# Nanobody mutations against a viral GIY-YIG domain protein

The site on this target, a GIY-YIG domain-containing protein from a viral metagenome, posed a problem of mixed chemistry. Its helices and strands presented aliphatic and aromatic side chains, which favor burial, beside amides and backbone groups, which need hydrogen-bond partners once water is displaced.

Target sequence: MWNVYLLEDLDHKRTYVGATLDIHRRLLQHNGIQAGGARATSGREWSRVCHVTGFPHQKSALQFEWKWKNLSKKEVGKTALGRRIQALIVLLNLEQSTSKATDYKEYVDNLQVVWEDSRNVVDV

Starting nanobody (VHH) sequence: EVQLVESGGGLVQAGGSLRLSCAASGSISNFLQMGWYRQAPGKQRVVVASILSSGVTRYSNSVKGRFTISRDNAKNTVYLQMNSLKPEDTAVYYCWLQYPLRPNYWGQGTQVTVSS

Backbone model:
Amino acid sequence: MWNVYLLEDLDHKRTYVGATLDIHRRLLQHNGIQAGGARATSGREWSRVCHVTGFPHQKSALQFEWKWKNLSKKEVGKTALGRRIQALIVLLNLEQSTSKATDYKEYVDNLQVVWEDSRNVVDV
Amino acid sequence: EVQLVESGGGLVQAGGSLRLSCAASGSISNFLQMGWYRQAPGKQRVVVASILSSGVTRYSNSVKGRFTISRDNAKNTVYLQMNSLKPEDTAVYYCWLQYPLRPNYWGQGTQVTVSS
């Protein structure tokens, strides 16, 4: 099952969006506990803010990931996390991630957002 | 602070219909989505249908074409019209409300039982 996830670093200064089959192992990789992290996340400690589930295949997850990143660049907000959350809200209200992507209503499962960061981030 | 109150559950024969209601007390502005989960005996709670604040609706594949979610904004109430009910629809149905960055709000649940 493919997931698209959002990380925030310990200092609340940086965010990262990615896609994976295993959100637990991927977080260990980003934190340098296991090999295979990413250049953008190297040298920082990360926690997962949320992940999105319900993607029928890898292509749909990667299209969602790309659109989330693209929309985030257009957001004007005080914090990196705030811009990512606002972009996610916009993205979830679209009919599809990109112009060639499968419509969300055609997914076998519903898209679902799971909020999982134990740090209190309700004041974004 | 929001409370969710479900109603409309009950016993119905296969092929029958039920309409569930979920009334939200208090202000529910800026929510992401509302909807229904269900939990069958011995199984995990799974999503049935949701409606985003924009009015966009989504359905699990098992209920598409049979169930319809709708919202009455004036009453802060979400409905689930369940048609062509099957024994496998038997479950406790939970209303839920999601805000960004917060745990979901849940109702107490209402039992739906579909006899063959």

All structures and effects on binding were computed rather than measured, and they may be mistaken. Residues are numbered sequentially along each chain, without an antibody numbering scheme. Every mutation was made in the binder, on the best design up to that point, called the parent.

## 1. L32F+S50G

In the starting binder, CDR1 Leu32 lay against target Leu92 and Val113, while CDR2 Ser50 made no lasting contact. The mutant was predicted to impair binding severely. It could not be placed reliably on the target, so crowding by the phenyl ring and added flexibility from glycine remained only possible explanations.

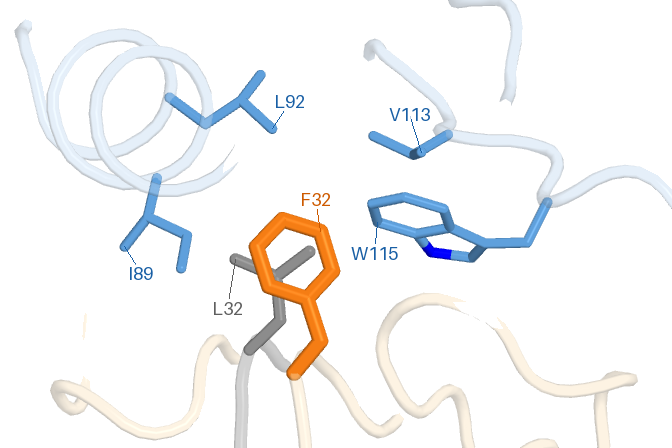
L32F is shown with target Ile89, Leu92, Val113 and Trp115, with the old side chain in gray, the new one in orange and target residues in blue. The close-ups each come from a single predicted structure, whose polar contacts are dashed; some don't hold up in repeat predictions, and the text doesn't count them.

## 2. L32M+Q98I+Y99L

Leu32 changed along with two CDR3 residues: Gln98, which hydrogen-bonded to the backbone of target Val113 and rested on Trp115, and Tyr99, which grazed that tryptophan. This combination greatly underperformed in silico. No dependable pose emerged. An isoleucine side chain cannot reproduce glutamine's hydrogen bond, a plausible cost that was not tested alone.

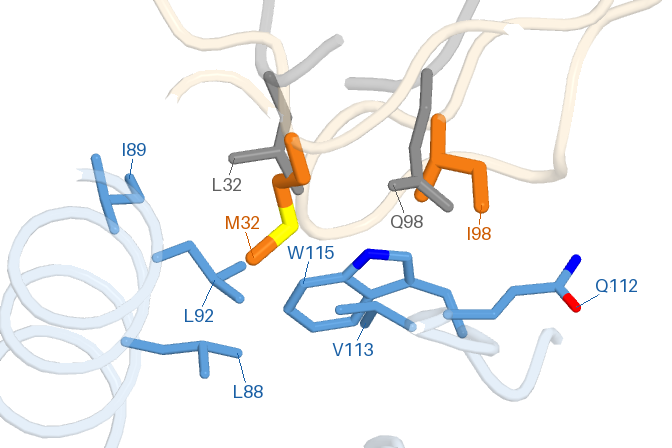
L32M and Q98I are shown with target Leu92, Gln112, Val113 and Trp115.

## 3. L32M+R58F+W96L

Besides Leu32, this mutant replaced CDR2 Arg58, a hydrogen-bond partner of the target Leu92 backbone, and CDR3 Trp96, which brushed target Gln112. By the score it was far inferior to the parent. Its placement was uncertain, but losing arginine's hydrogen-bond donors or the bulk of tryptophan may have contributed.

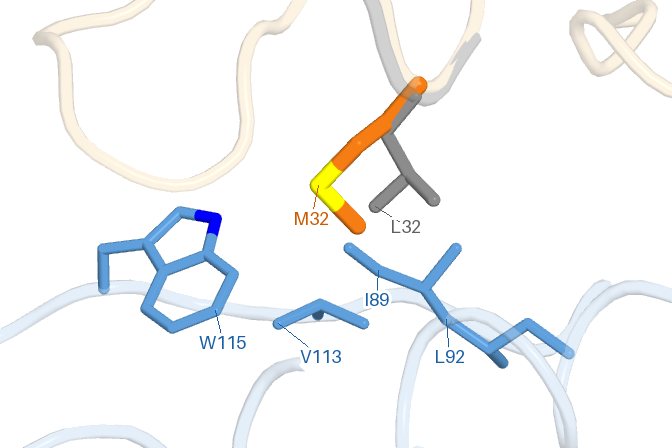
L32M is shown with target Ile89, Leu92, Val113 and Trp115, with the mutant laid onto the parent's pose.

## 4. L52W+S54G+R58K

All three sites lay in CDR2. Leu52 contacted target Leu92 and Asn93, Ser54 hydrogen-bonded to Asn93, and Arg58 bonded to the Leu92 backbone. Together the mutations were predicted to diminish binding.

Trp52 retained only the Leu92 contact, Gly54 bonded to Asn93 through its backbone, and Lys58 merely skimmed the target. Binder Leu32 shifted from target Leu92 to Ile89, binder Val56 settled against Asn93, and framework Lys64 lost its bond to the target Tyr107 backbone. The shorter lysine may have been a poor substitute for arginine, although tryptophan could also have disturbed the fit.

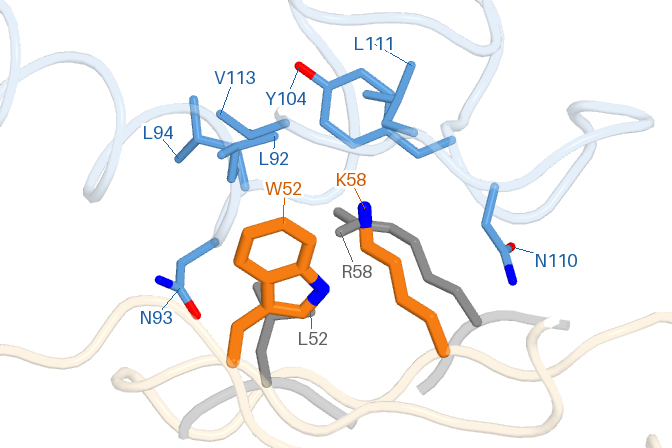
R58K and L52W are shown with target Leu92, Asn93, Tyr104 and Asn110.

## 5. L32N+Y99F+L101N

Asparagine replaced both Leu32 and CDR3 Leu101, which lay against target Ile85 and Trp115, while Tyr99 lost its hydroxyl. The changes were predicted to destabilize the complex greatly. No trustworthy pose was obtained. Polar amides would probably be poor partners for the nonpolar surfaces that the two leucines had covered.

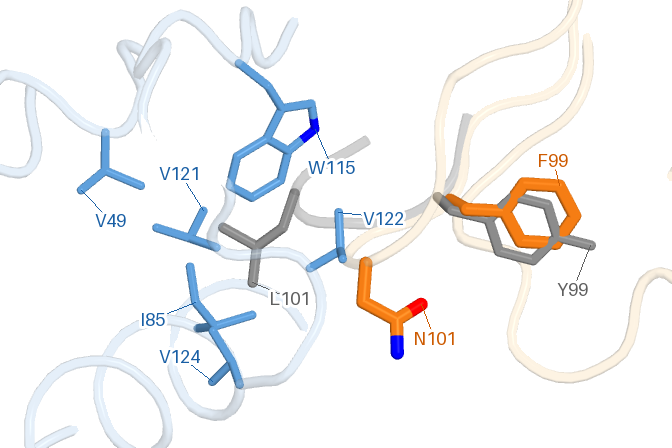
L101N and Y99F, overlaid on the parent's pose, are shown with target Val49, Ile85 and Trp115.

## 6. P100Y+L101P

In CDR3, Pro100 nestled against target Ile85, Ile89 and Trp115, sharing that patch with its neighbor Leu101. The double mutant underperformed in silico by a wide margin, and its contacts could not be assigned. Moving the proline by one position and adding an aromatic ring may have reshaped the loop.

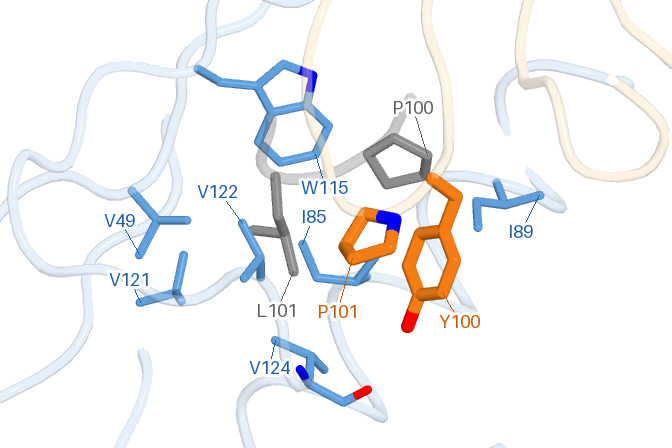
P100Y and L101P, overlaid on the parent's pose, are shown with target Ile85, Ile89 and Trp115.

## 7. L52I+V56I+L101R

Isoleucine replaced Leu52, which touched target Leu92 and Asn93, and CDR2 Val56, which only just reached Asn93. Arginine replaced Leu101 beside target Ile85 and Trp115. The mutant was inferior by the score, with no well-defined pose. A charge on the hydrophobic patch was a plausible liability, though the CDR2 mutations could have shared the cost.

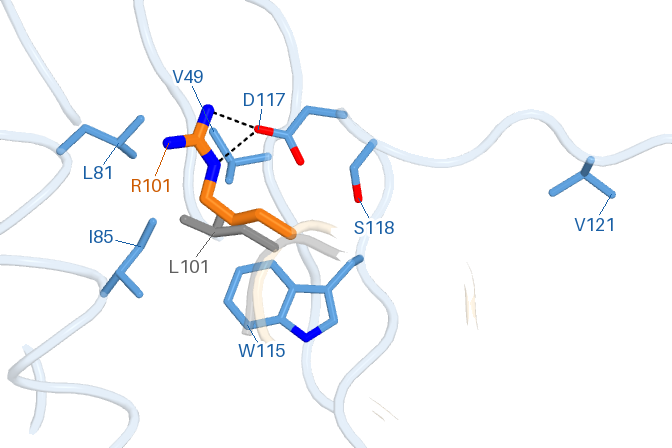
L101R is shown with target Leu81, Ile85, Trp115 and Asp117.

## 8. L32K+P100A+L101A

Binder Leu32, Pro100 and Leu101 together covered target Ile85, Ile89, Leu92, Val113 and Trp115. Replacing them was predicted to diminish binding sharply. The model found no reliable arrangement of the chains. The alanines offered less nonpolar surface and lysine brought a charge toward hydrophobic residues, either of which could have been costly.

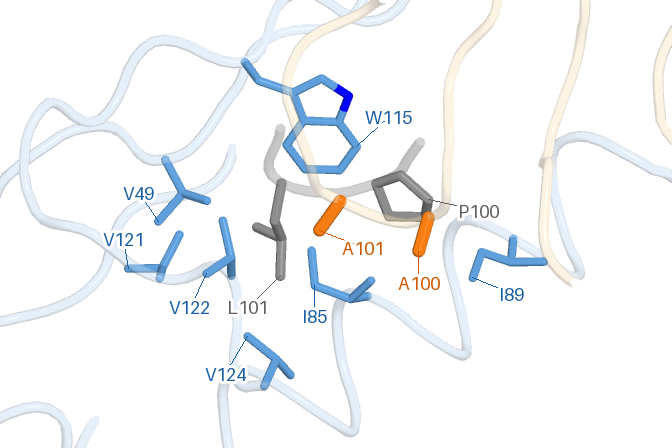
L101A and P100A, overlaid on the parent's pose, are shown with target Ile85, Ile89 and Trp115.

## 9. S50T+L101F

Ser50 had no steady partner, whereas Leu101 sat on target Ile85 and Trp115. Enlarging both was predicted to impair binding strongly, and the pose was left unresolved. Phenylalanine preserved hydrophobicity, so shape may have mattered at position 101, but an effect of the branched threonine could not be excluded.

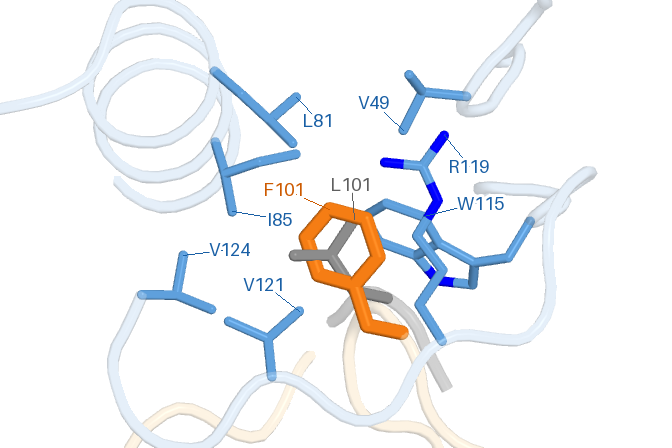
L101F is shown with target Val49, Leu81, Ile85 and Trp115.

## 10. S29D+Y99F+N104D

Neither CDR1 Ser29 nor CDR3 Asn104 contacted the target consistently, and Tyr99 only grazed target Trp115. This mutant outperformed the starting design in silico and became the parent.

Phe99 formed a backbone hydrogen bond to Trp115, Asp104 lightly touched the same residue, and Asp29 had no steady contact. Framework Lys64 lost its bond to the target Tyr107 backbone. Because the new bond used the binder's main chain, the gain may have reflected better seating of CDR3, though no single mutation could be credited.

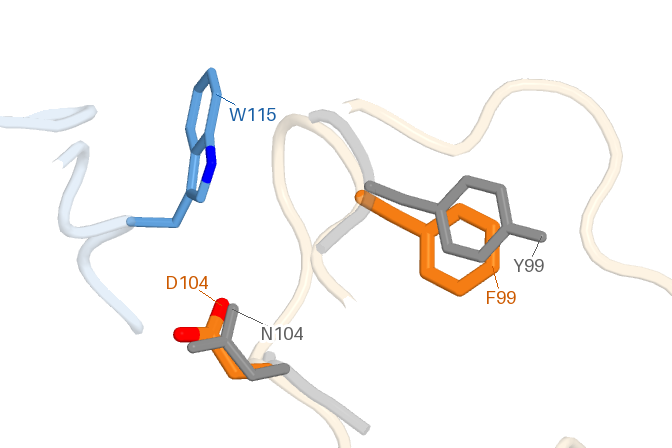
Y99F and N104D are shown with target Trp115.

## 11. N30G+S54G

Glycine replaced CDR1 Asn30, which had no persistent target contact, and Ser54, which hydrogen-bonded to target Asn93. The pair was predicted to improve binding, and both mutations were carried forward.

Gly54 engaged Asn93 through its backbone, so the serine hydroxyl appeared dispensable. Glycine permits backbone angles that other residues disfavor and may have relaxed either loop. S54G had also been part of mutant 4, a reminder that a mutation cannot be judged from one combination.

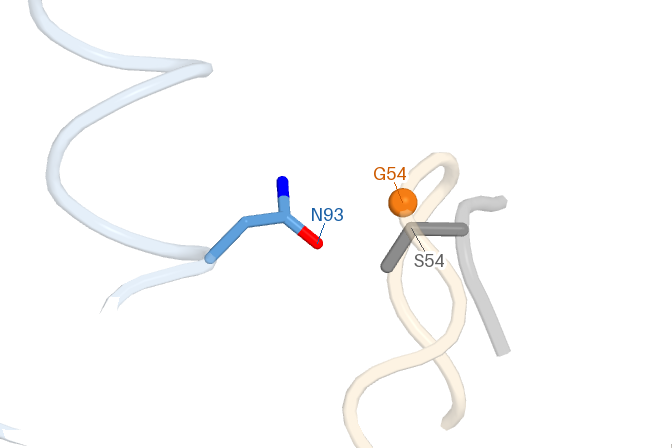
S54G is shown with target Asn93.

## 12. S53N+G55L+Y59H

These CDR2 positions made only marginal contacts in the parent: Ser53 with target Ile89 and Asn93, Gly55 with Asn93, and Tyr59 with target Asn110. The mutant proved far inferior by the score. Asn53 and Leu55 still brushed Asn93, and His59 brushed Asn110, so the contacts did not explain the large decline.

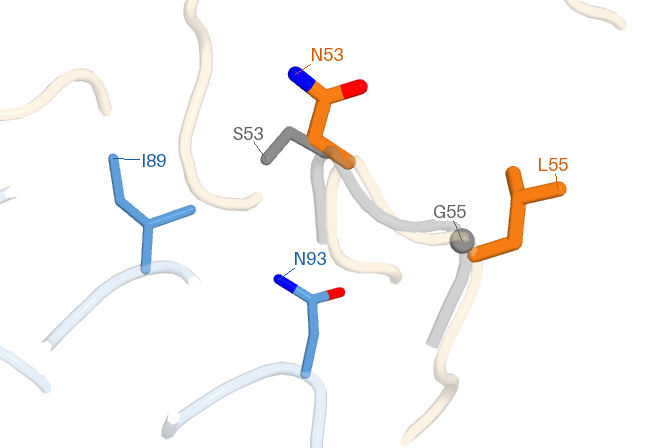
S53N and G55L are shown with target Ile89 and Asn93.

## 13. G55L+D104E

Binder Gly55 and Asp104 lay at the fringe of the interface, just reaching target Asn93 and Trp115, respectively. Their replacement was predicted to destabilize the complex substantially. No reliable pose resulted, and such slight original contacts offered no clear reason.

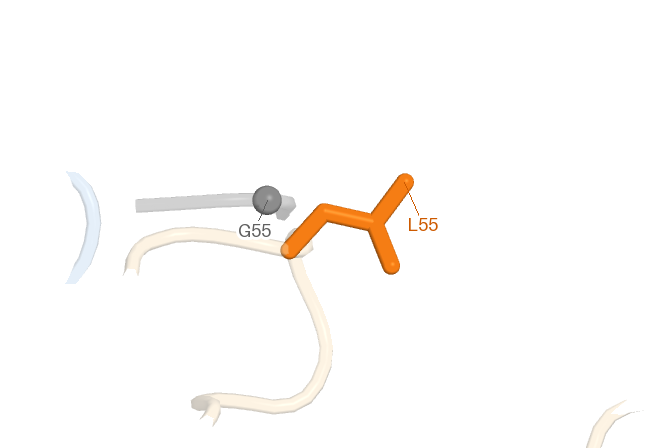
G55L is shown with no target residue near enough to be drawn.

## 14. G55Y+R58K+L101Q

In the parent, Gly55 skimmed target Asn93, Arg58 bonded to the target Leu92 backbone, and Leu101 covered target Leu81, Ile85 and Trp115. The mutant underperformed heavily in silico.

It adopted a different pose. Tyr55 lay against target Val49, Trp115 and Asp117, and Lys58 against target Gln86. Gln101 bonded to the backbone of target Leu92 and Leu94 and contacted Tyr104. These contacts belonged to another binding mode, perhaps adopted because the arginine and leucine that supported the original one were both gone.

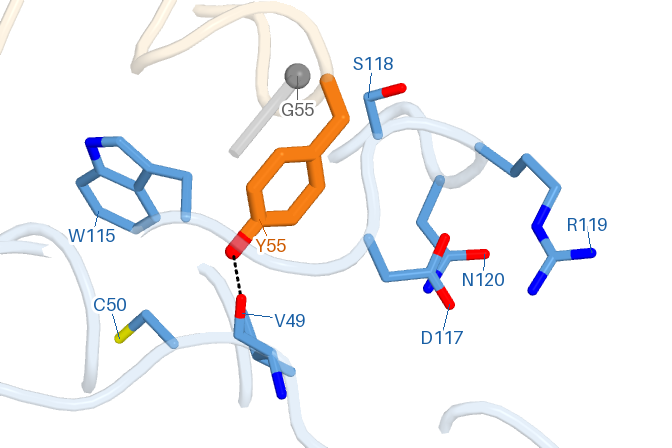
G55Y is shown with target Val49, Trp115 and Asp117, with the parent laid onto the new pose.

## 15. V56R+L101G

Val56 rested on target Asn93 in this parent, and Leu101 occupied the hydrophobic patch around target Ile85. The two mutations were predicted to diminish binding greatly.

Arg56 contacted target Asn93, Leu94 and Glu95, bonded to the Leu94 backbone and formed a salt bridge with Asp103, but it also approached the like charge of target Lys105. Binder Arg58 gained a bond to the target Leu111 backbone. Gly101, however, scarcely reached target Trp115 and Arg119. The added polar contacts apparently did not offset the lost leucine packing and possible charge repulsion.

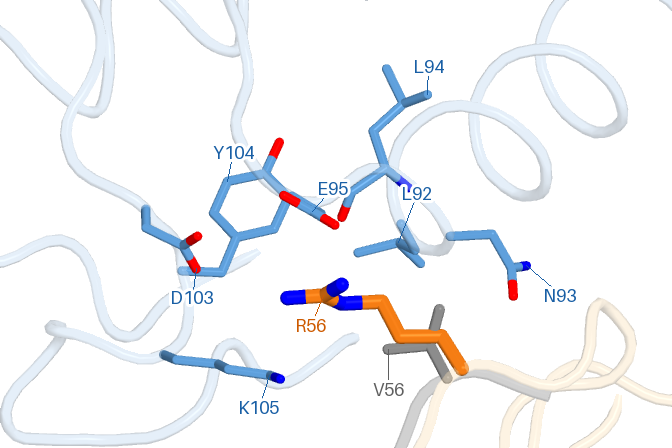
V56R is shown with target Asn93, Leu94, Glu95, Asp103 and Lys105.

## 16. R58N+Q98V+P100L

Arg58 and Gln98 hydrogen-bonded to the target backbone at Leu92 and Val113, respectively, and Pro100 lay against target Ile85 and Trp115. By the score, this mutant was much inferior to the parent. Its position on the target was uncertain. Asparagine lacks arginine's reach, valine has no polar side chain, and leucine lifts proline's backbone restraint, so any of the three could have contributed.

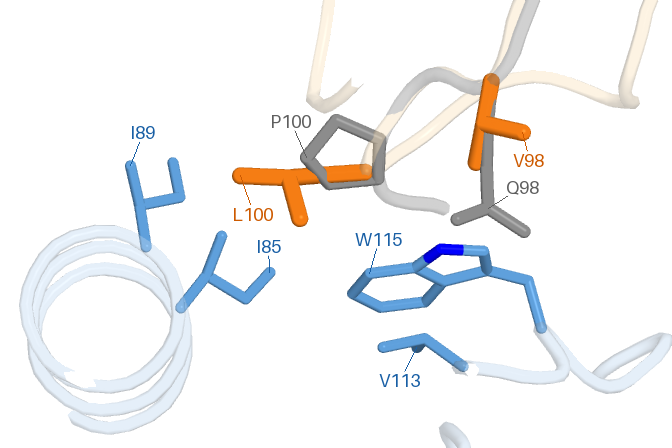
P100L and Q98V, overlaid on the parent's pose, are shown with target Ile85, Ile89, Val113 and Trp115.

## 17. G55L+V56A

Both CDR2 residues faced target Asn93, Gly55 loosely and Val56 more closely. The pair of mutations was predicted to impair binding. Leu55 and Ala56 kept much the same contacts, and binder Arg58 gained one with target Tyr104. Alanine may have buried less surface than valine, but the contacts gave no clear explanation.

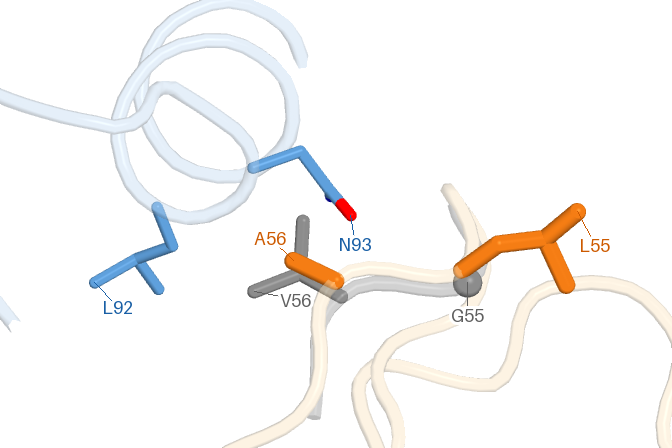
V56A and G55L are shown with target Leu92 and Asn93.

## 18. T57L+Y59P+R102E

CDR2 Thr57 and Tyr59 made glancing contacts with target Lys105 and Asn110, respectively, as CDR3 Arg102 did with target Trp115. The combination was predicted to boost binding, and it became the new parent.

Leu57 had no steady contact, and Pro59 and Glu102 remained marginal. The gains appeared at unmutated binder Arg58, which now also bonded to the target Leu94 backbone, lay against target Tyr104, and used its own backbone to bond to target Asn110. Its new neighbors, including the rigid proline, may have positioned it better, although a contribution from the charge reversal at position 102 could not be separated out.

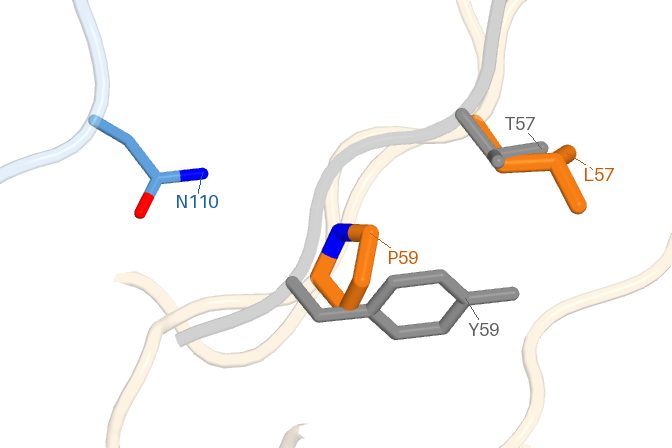
Y59P and T57L are shown with target Asn110.

## 19. L32M+G55L

Leu32 now contacted target Ile89, Leu92 and Val113, while Gly55 still grazed target Asn93. The mutant was about level with the parent by the score, and the parent was retained.

Met32 kept Ile89 and exchanged the other partners for target Trp115, while Leu55 remained peripheral. A flexible nonpolar side chain thus seemed acceptable at position 32. Both mutations had appeared in unfavorable mutants, suggesting that those declines depended on the accompanying mutations or on the earlier parents.

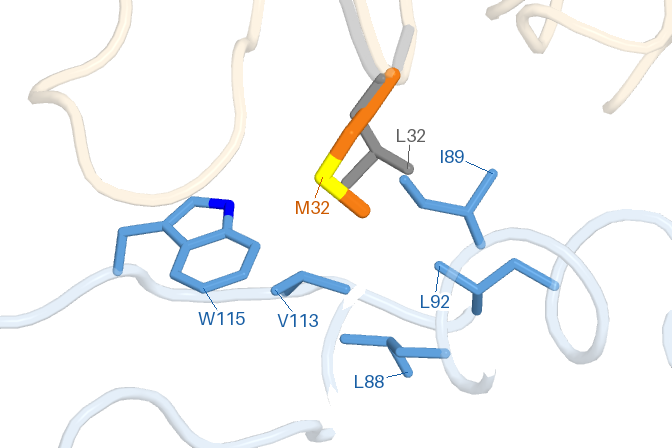
L32M is shown with target Ile89, Leu92, Val113 and Trp115.

## The final design and what the predictions favor

Mutant 18 was the best design overall, carrying S29D+N30G+S54G+T57L+Y59P+Y99F+R102E+N104D. It far outperformed the starting nanobody in silico, and its interface was modelled with confidence.

Final sequence: EVQLVESGGGLVQAGGSLRLSCAASGSIDGFLQMGWYRQAPGKQRVVVASILSGGVLRPSNSVKGRFTISRDNAKNTVYLQMNSLKPEDTAVYYCWLQFPLEPDYWGQGTQVTVSS

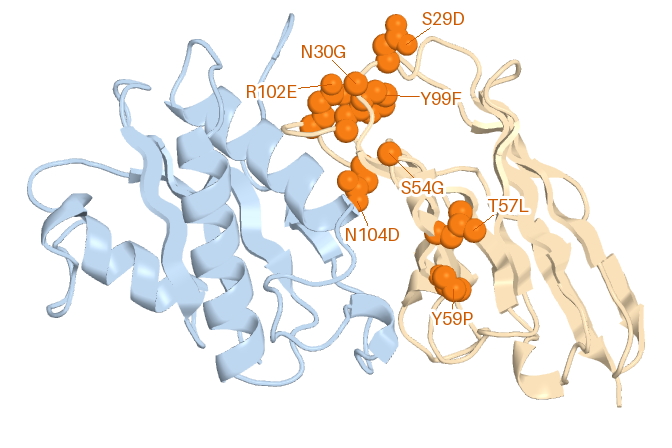
The final complex is shown with the target in pale blue, the binder in pale orange and the side chains that differ from the start as orange spheres.

The predictions favored moderately sized nonpolar side chains over the target's hydrophobic surface. Binder Leu32 covered target Ile89, Leu92 and Val113, with methionine a tolerated alternative in one setting. Binder Pro100 and Leu101 together covered target Leu81, Ile85 and Trp115. Every mutant that replaced either of these two scored worse, although each also carried other mutations.

They also favored hydrogen bonds involving the main chain. Binder Arg58 and Gln98 supplied long polar side chains that reached the target backbone, while Gly54 and Phe99 used their own backbones to engage target Asn93 and Trp115. Binder Leu52 and Val56 added aliphatic packing around Asn93. From the framework, Tyr37 bonded to target Gln112, Val47 lay against target Asn110 and Gln112, and Asn61 and Lys64 bonded to the target backbone between Lys105 and Val108.

The computed gains came mostly from changes at lightly contacting or noncontacting loop positions, though other such changes were costly. The predictions therefore favored keeping Arg58, Gln98, Pro100 and Leu101 in the binder while varying their neighbors. They disfavored combinations that put polar or charged residues at binder positions 32 or 101, changed the size or shape of the Pro100 and Leu101 pair, or removed the side chains that bonded to the target's backbone.